The target is the right origin-binding protein from Serratia, possibly a single domain of it.

Target sequence: MFITKVIEELLAWVEESGFNEKLTVEMLSEKSGYSRGHIQKAFKDETGMTFGSYVRGRKLIRAAFMLKATNLSISDIIKALNFQSYQSFERAFRKQFRTSPMQYRKSKSWDVSSAIPLLFLDGIPEHRYVHLPKFFRRFRGWR

Starting nanobody, numbered sequentially like the target: QVQLQESGGGLVQPGGSLRLSCAASGTIFSLDAMGWYRQAPGKERELVASIFSEDKTLYAESVEGRFTISRDNVKNTLYLQMNSLKPEDTAMYYCRDYVYFSWGQGTQVTVSS

Here is the predicted structure of the unmutated complex.
Amino acid sequence: MFITKVIEELLAWVEESGFNEKLTVEMLSEKSGYSRGHIQKAFKDETGMTFGSYVRGRKLIRAAFMLKATNLSISDIIKALNFQSYQSFERAFRKQFRTSPMQYRKSKSWDVSSAIPLLFLDGIPEHRYVHLPKFFRRFRGWR
Amino acid sequence: QVQLQESGGGLVQPGGSLRLSCAASGTIFSLDAMGWYRQAPGKERELVASIFSEDKTLYAESVEGRFTISRDNVKNTLYLQMNSLKPEDTAMYYCRDYVYFSWGQGTQVTVSS
């Protein structure tokens, strides 16, 4: 009950992050007031994922968004999201999206409404989807 | 990192217009994906408008047709043109970068007779 609310607050904190700095279990411990061991177990119990796996999935969703929504180079995306190397990024990206980052950027059909789910998808297993923010669902227009 | 600084807020009568500016600087940033948010007293911060690559835009239903988001890549500045202002548009307005999810410090817009 109380620990579930703590985990929900930590997920919100991760969602607001730009990932330009490494998110650590120590930060989790500091924000929650729980020991490293306790909060890691609680996080996995509540989300079904380790914190590290969750953060990586979110970084890859952000990368997919940047590939479609910006003209940033892949090198700059890697730096902005604090990936260690092009090779580790590409391997993880291919595993999650079943295509290379470059192929993903070049893919046909770009629509702002299709980009919104990519921005707010997380690495939580499908049965625990995080819903889109309400006002994104109310948007009607392009300019 | 990116630094964002809003300006252009002020006091305006209903039906009036204002143009907000958000100057961006830093080592890695992009005006390709940014947005404007607002927060009225006692309310949660809400999205007002977003802009993406190829000038694709989204607007909150409450501001559609009245507000226009744009950018100037030479000046590294994001804009929000606000026309036909209403008292309910009164809020602190923030720009936000969608690469680092950074916020500016905000600029106050007050619409009252």

All structures and binding changes here come from computation, not measurement.

Q: Which is predicted to bind more strongly, F101W or the starting design?

A: The candidate, which becomes the reference. In the binder's CDR3, Phe101 lies against target Arg62 and Leu119. Tryptophan keeps Arg62, reaches Glu16, Ser17, Gly18 and Leu118, and hydrogen-bonds to the Glu15 backbone. Its larger ring and NH donor probably suit this partly polar surface.

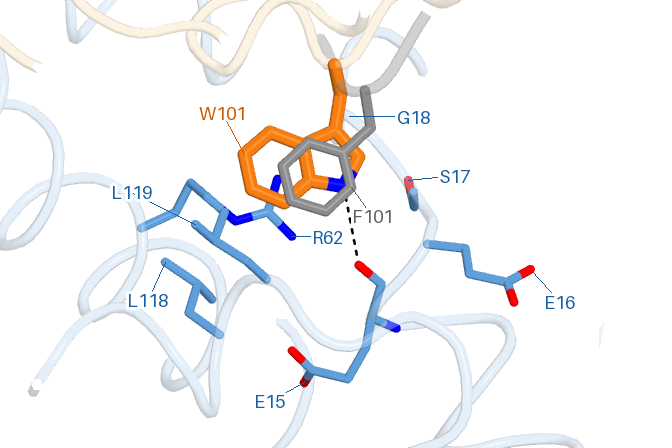
F101W by target Glu15, Arg62 and Leu118, with the old side chain gray, the new one orange and target residues blue. Each close-up shows one of several predicted models, with close polar atoms joined by dashes; the text goes by what most predictions agree on, which may be fewer bonds.

Q: What does L58V+Y98I+Y100R do to the modelled complex?

A: It weakens it greatly. In CDR2, Val58 loses target Ile116. In CDR3, Ile98 keeps target Phe65 but loses Leu119, and Arg100 only grazes Ala80, where tyrosine rested. The binder shifts, and no single mutation can be blamed.

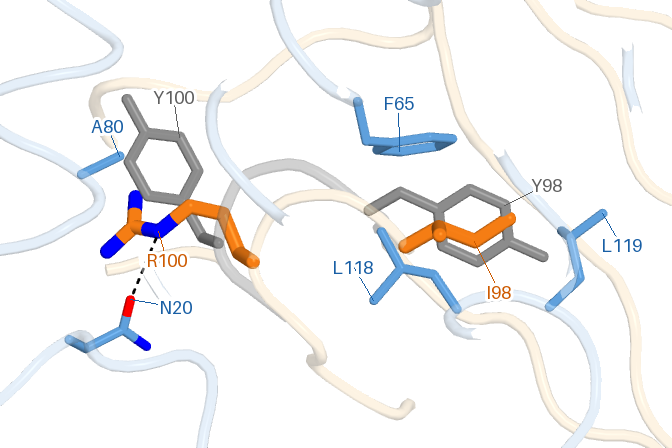
Y98I+Y100R near target Phe65, Ala80 and Leu119.

Q: Would you keep D32A or drop it?

A: Keep it as the new reference; predicted binding improves. CDR1's Asp32 touches target Thr70 and hydrogen-bonds to the Asn71 backbone. Alanine gives up that bond but touches both Thr70 and Leu72, suggesting that a small neutral group fits here better than a charge.

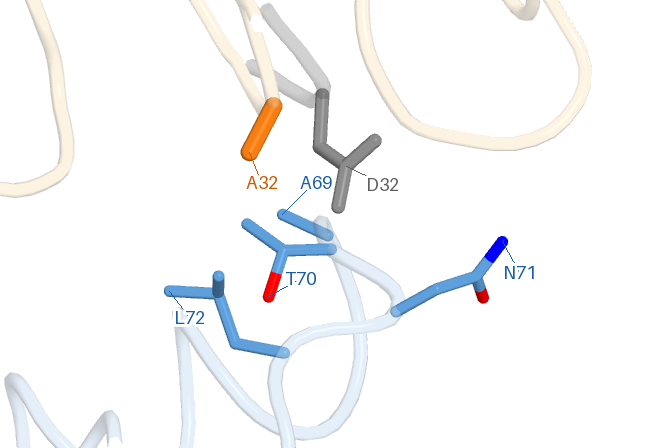
D32A beside target Thr70, Asn71 and Leu72.

Q: How does V99G rank against the reference?

A: The reference is predicted to bind far more strongly. CDR3's Val99 sits against target Leu72, which glycine merely brushes, and binder Ser53 loses its hydrogen bonds to target Ala69. Lost hydrophobic contact and a looser loop may both contribute.

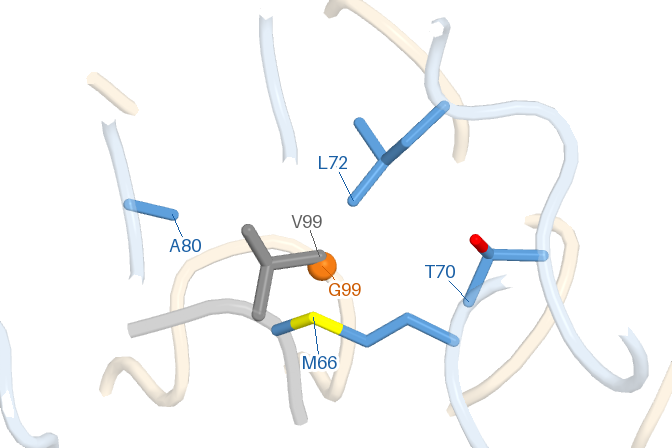
V99G near target Met66, Leu72 and Ala80.

Q: How does F29Y+S30G+S53K affect the complex?

A: It strengthens it in the model, and all three mutations enter the reference. In CDR1, Tyr29 settles against target Leu72, Asp76 and Ala80, where phenylalanine had no lasting contact; position 30 makes none before or after. In CDR2, Lys53 retains serine's backbone-to-backbone bond with target Ala69, bonds to the Lys68 backbone and lies along Lys68 through Asn71, despite the like charge of nearby Arg105. The gain belongs to the set.

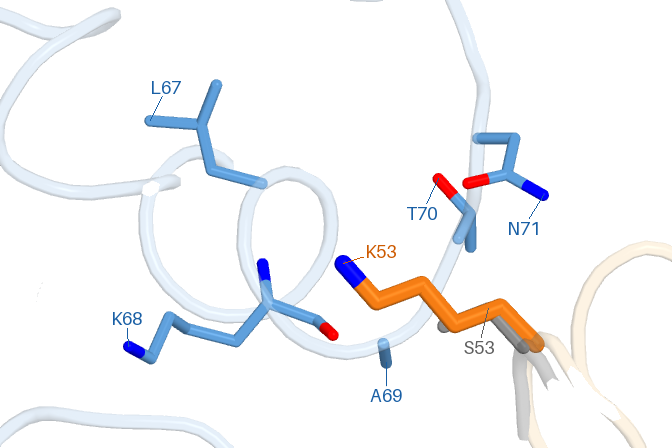
S53K along target Lys68, Ala69, Thr70 and Asn71.

Q: Is W101F worth keeping?

A: No; predicted binding suffers. Phenylalanine still touches target Arg62 but loses Gly18, Leu118 and the Glu15 hydrogen bond. The binder moves, and its framework residues Tyr37 and Arg45 release target Leu121. This supports the earlier reading of tryptophan's role.

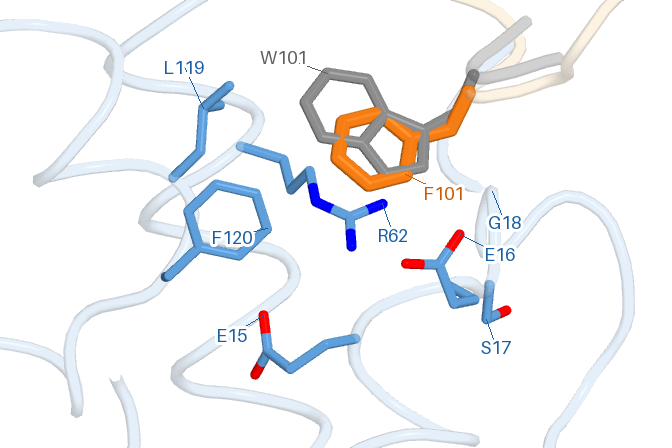
W101F near target Glu15, Arg62 and Phe120.

Q: Which should bind more strongly, Y29R or the reference?

A: The reference, by a wide predicted margin. Binder Tyr29 covers target Leu72, Asp76 and Ala80, whereas arginine finds no stable partner and the binder repositions. A flexible, charged chain seems a poor substitute for the ring.

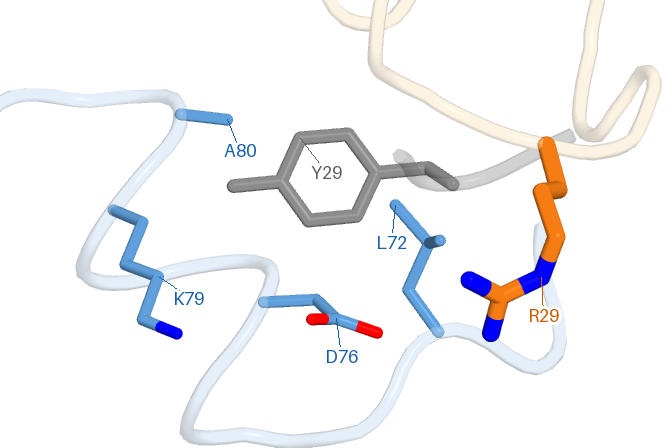
Y29R near target Leu72, Asp76 and Ala80.

Q: What does Y29R+F52Y+R96H do to the strength of the complex?

A: Nothing notable is predicted, so the reference stays. The binder shifts, and Arg29 now forms a salt bridge with target Asp76. CDR2's Tyr52 keeps target Ala69 but trades Phe65 and Leu119 for Trp110 and Val112. Position 96 in CDR3 remains marginal. The companion mutations apparently offset Y29R, though their shares cannot be separated.

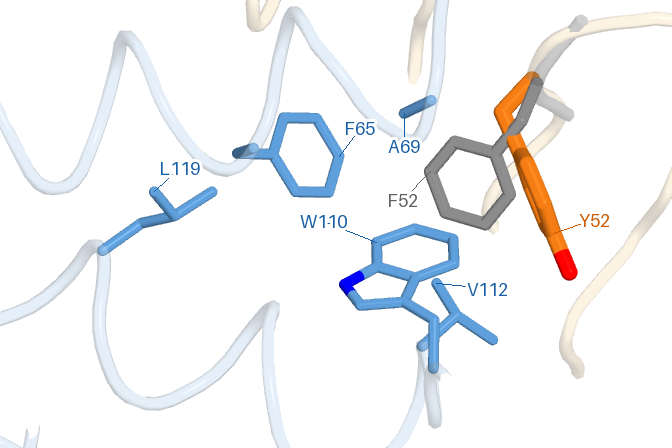
F52Y among target Phe65, Ala69, Trp110 and Val112.

Q: Would you keep R96Y or drop it?

A: Drop it; computed binding declines. Binder Arg96 hardly reaches the target, while tyrosine hydrogen-bonds to target Arg62 and touches Phe120. However, the binder moves and its Tyr37 loses target Leu119 and Leu121, which may outweigh the additions.

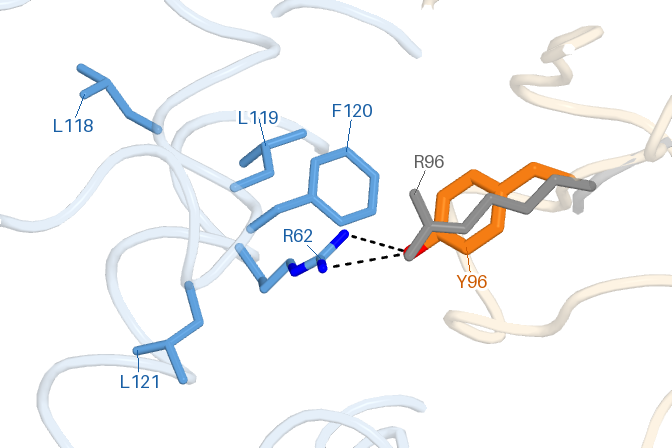
R96Y near target Arg62, Phe120 and Leu121.

Q: How does A32P+K53S+W101F compare with the reference?

A: It is predicted to bind far more weakly. In a shifted arrangement, Pro32 adds target Leu72, Ser53 loses Lys68 and Asn71, and Phe101 holds only Arg62. W101F is unfavorable alone, but the cost of each other mutation is unresolved.

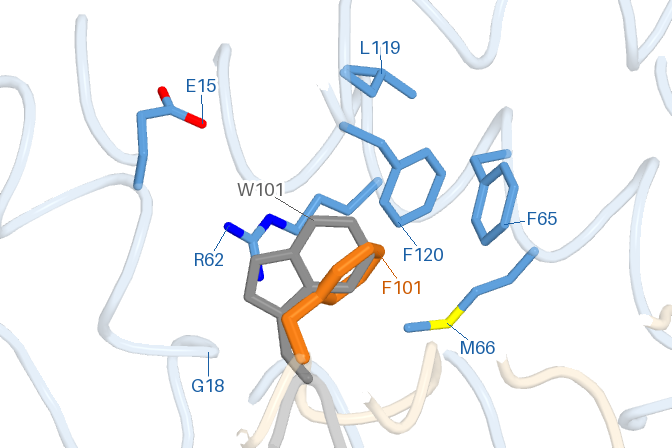
W101F near target Glu15, Arg62 and Leu119.

Q: What effect does Y29N+L58P+W101Y have?

A: It weakens the modelled complex. Asn29 only skims target Leu72 and Asp76, Pro58 exchanges Ile116 and Trp142 for Ser113, and Tyr101 lacks the Glu15 bond. The binder also shifts, leaving several possible causes.

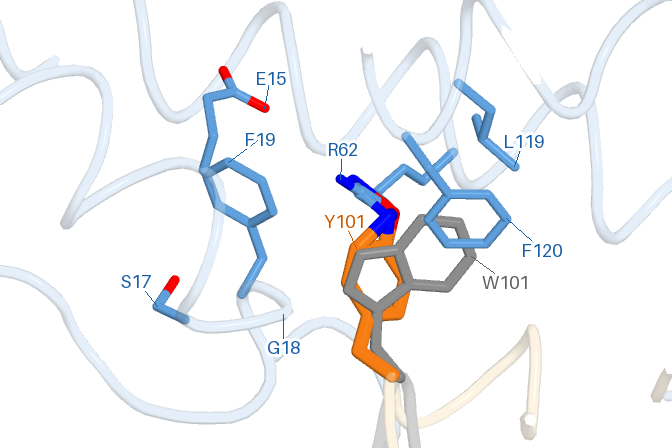
W101Y near target Gly18, Arg62 and Phe120.

Q: Would you carry Y29K forward?

A: No; predicted binding falls. Lysine keeps target Leu72 and forms a salt bridge with Asp76, but loses Ala80, while the binder's framework contacts with Leu121 lapse. The charge pair apparently cannot replace tyrosine's broad face.

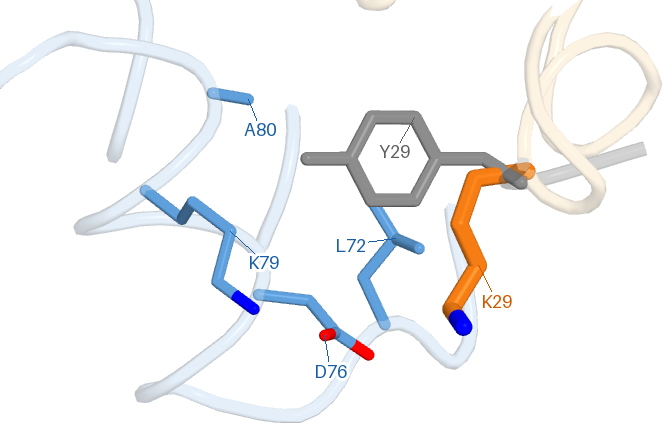
Y29K beside target Leu72, Asp76 and Ala80.

Q: Which binds more strongly in the model, Y98V or the reference?

A: The reference, by far. Valine touches target Phe65 and Leu119 just as tyrosine does, so the local partners do not explain the drop. Binder Tyr37, Arg45 and Trp103 all lose target Leu121, hinting that the ring supports the surrounding interface.

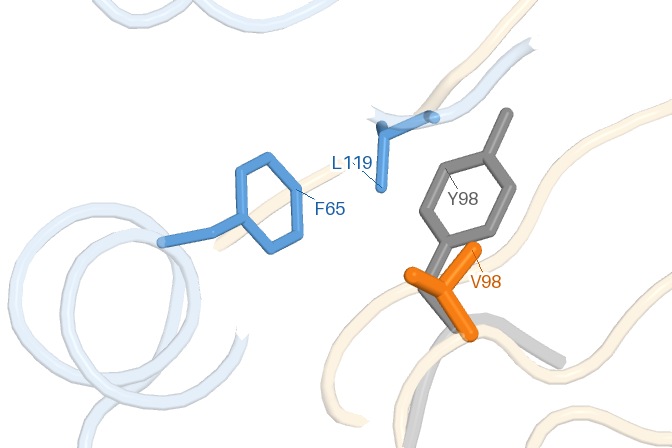
Y98V against target Phe65 and Leu119.

Q: What does A32R do to the complex?

A: It weakens it, by prediction. Arginine keeps target Thr70 and adds Leu72, but the binder moves and its framework loses contacts with Leu119, Phe120 and Leu121. With aspartate also trailing alanine, this spot seems to prefer something small and uncharged.

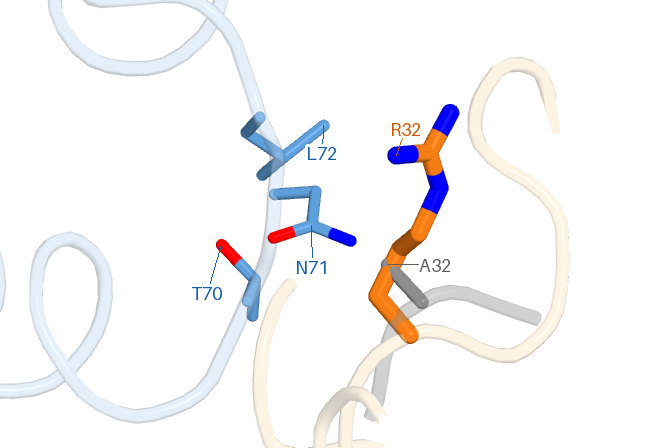
A32R beside target Thr70, Asn71 and Leu72.

Q: Keep or drop T57Y+L58Y+Y100Q?

A: Drop it; binding is expected to suffer. CDR2 position 57 makes no lasting contact either way, and position 100 still only grazes target Gly18. Tyr58 swaps target Ile116 and Trp142 for Ser113 as the binder shifts. That lost hydrophobic contact is a plausible cause, though untested alone.

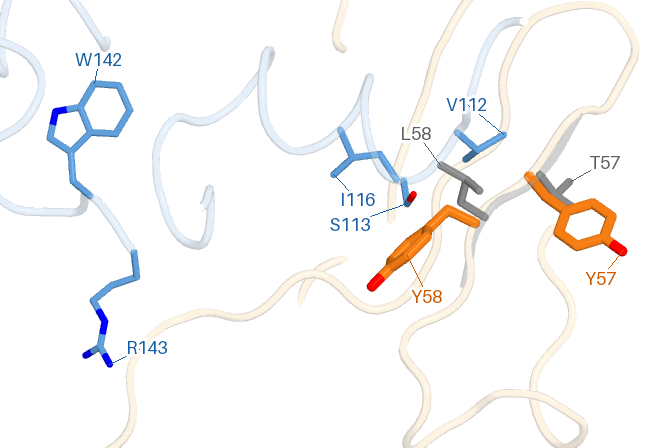
T57Y+L58Y near target Ser113, Ile116 and Trp142.

Q: How does W101V rank against the reference?

A: Its predicted binding is much weaker. Valine touches target Glu16, Gly18 and Phe120 but loses Arg62, Leu118, Leu119 and the Glu15 bond, and the binder repositions. It is probably too short to span the site.

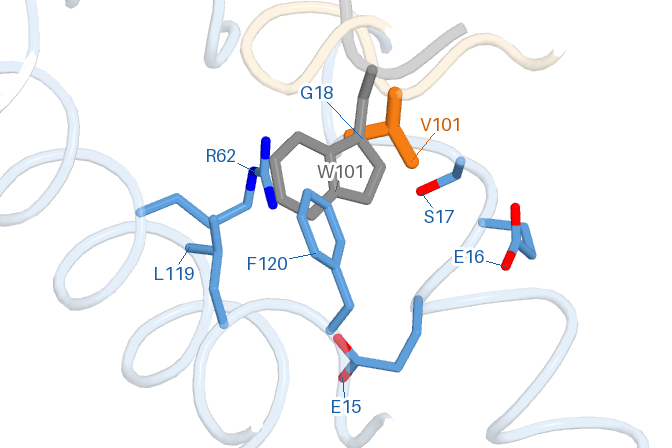
W101V near target Glu16, Gly18 and Phe120.

Q: What does W101T do to the strength of the complex?

A: It weakens it sharply in the model. Threonine loses all of tryptophan's partners and touches only target Phe120 in a shifted complex. Its hydroxyl does not recover the Glu15 bond, suggesting that a donor also needs reach.

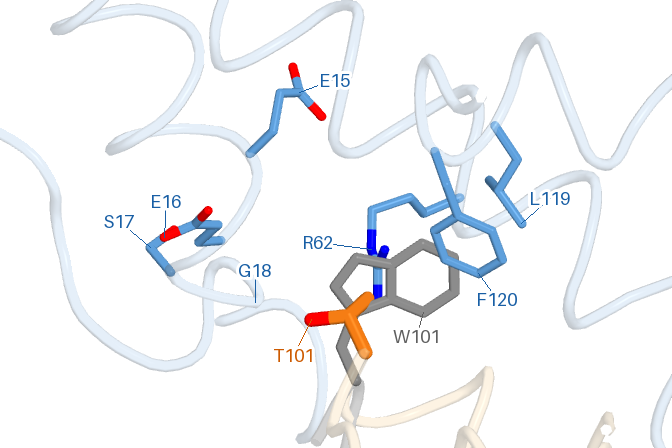
W101T near target Glu15, Arg62 and Phe120.

The best design carries F29Y+S30G+D32A+S53K+F101W. It is predicted to bind far better than the start, with a confidently modelled interface.

Final sequence: QVQLQESGGGLVQPGGSLRLSCAASGTIYGLAAMGWYRQAPGKERELVASIFKEDKTLYAESVEGRFTISRDNVKNTLYLQMNSLKPEDTAMYYCRDYVYWSWGQGTQVTVSS

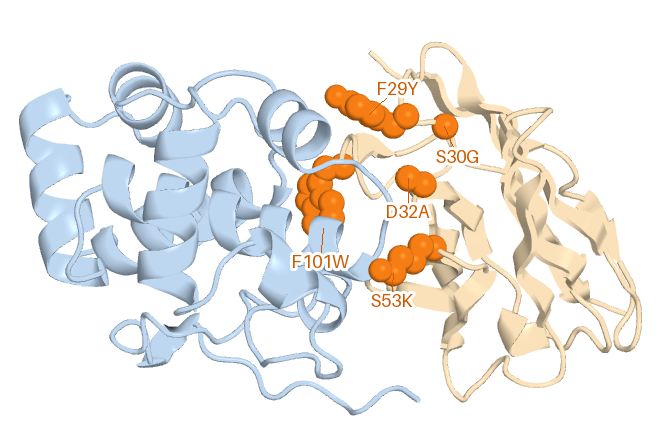
The final complex, with the target pale blue, the binder pale orange and side chains that differ from the start as orange spheres.

The predictions favor tryptophan at binder position 101, spanning target Glu15 through Gly18, Arg62, Leu118 and Leu119; every smaller residue tried there does worse. They also favor Tyr98 against target Phe65 and Leu119. Around target Thr70 and Leu72, they favor the binder's aromatic Tyr29, hydrophobic Val99 and small, neutral Ala32. Binder Lys53 along the backbone of target Lys68 and Ala69, and Leu58 against target Ile116 and Trp142, are reasonable to retain, though neither is tested alone.

The models argue against shrinking binder positions 98, 99 or 101, placing a charge at 32, or making 29 positive without other changes. Many weaker candidates also loosen the hold of framework Tyr37 and Arg45 on target Leu119 and Leu121. One equivalent candidate loses it too, so it may not be essential, but a new salt bridge or hydrogen bond should be weighed against the packing lost elsewhere.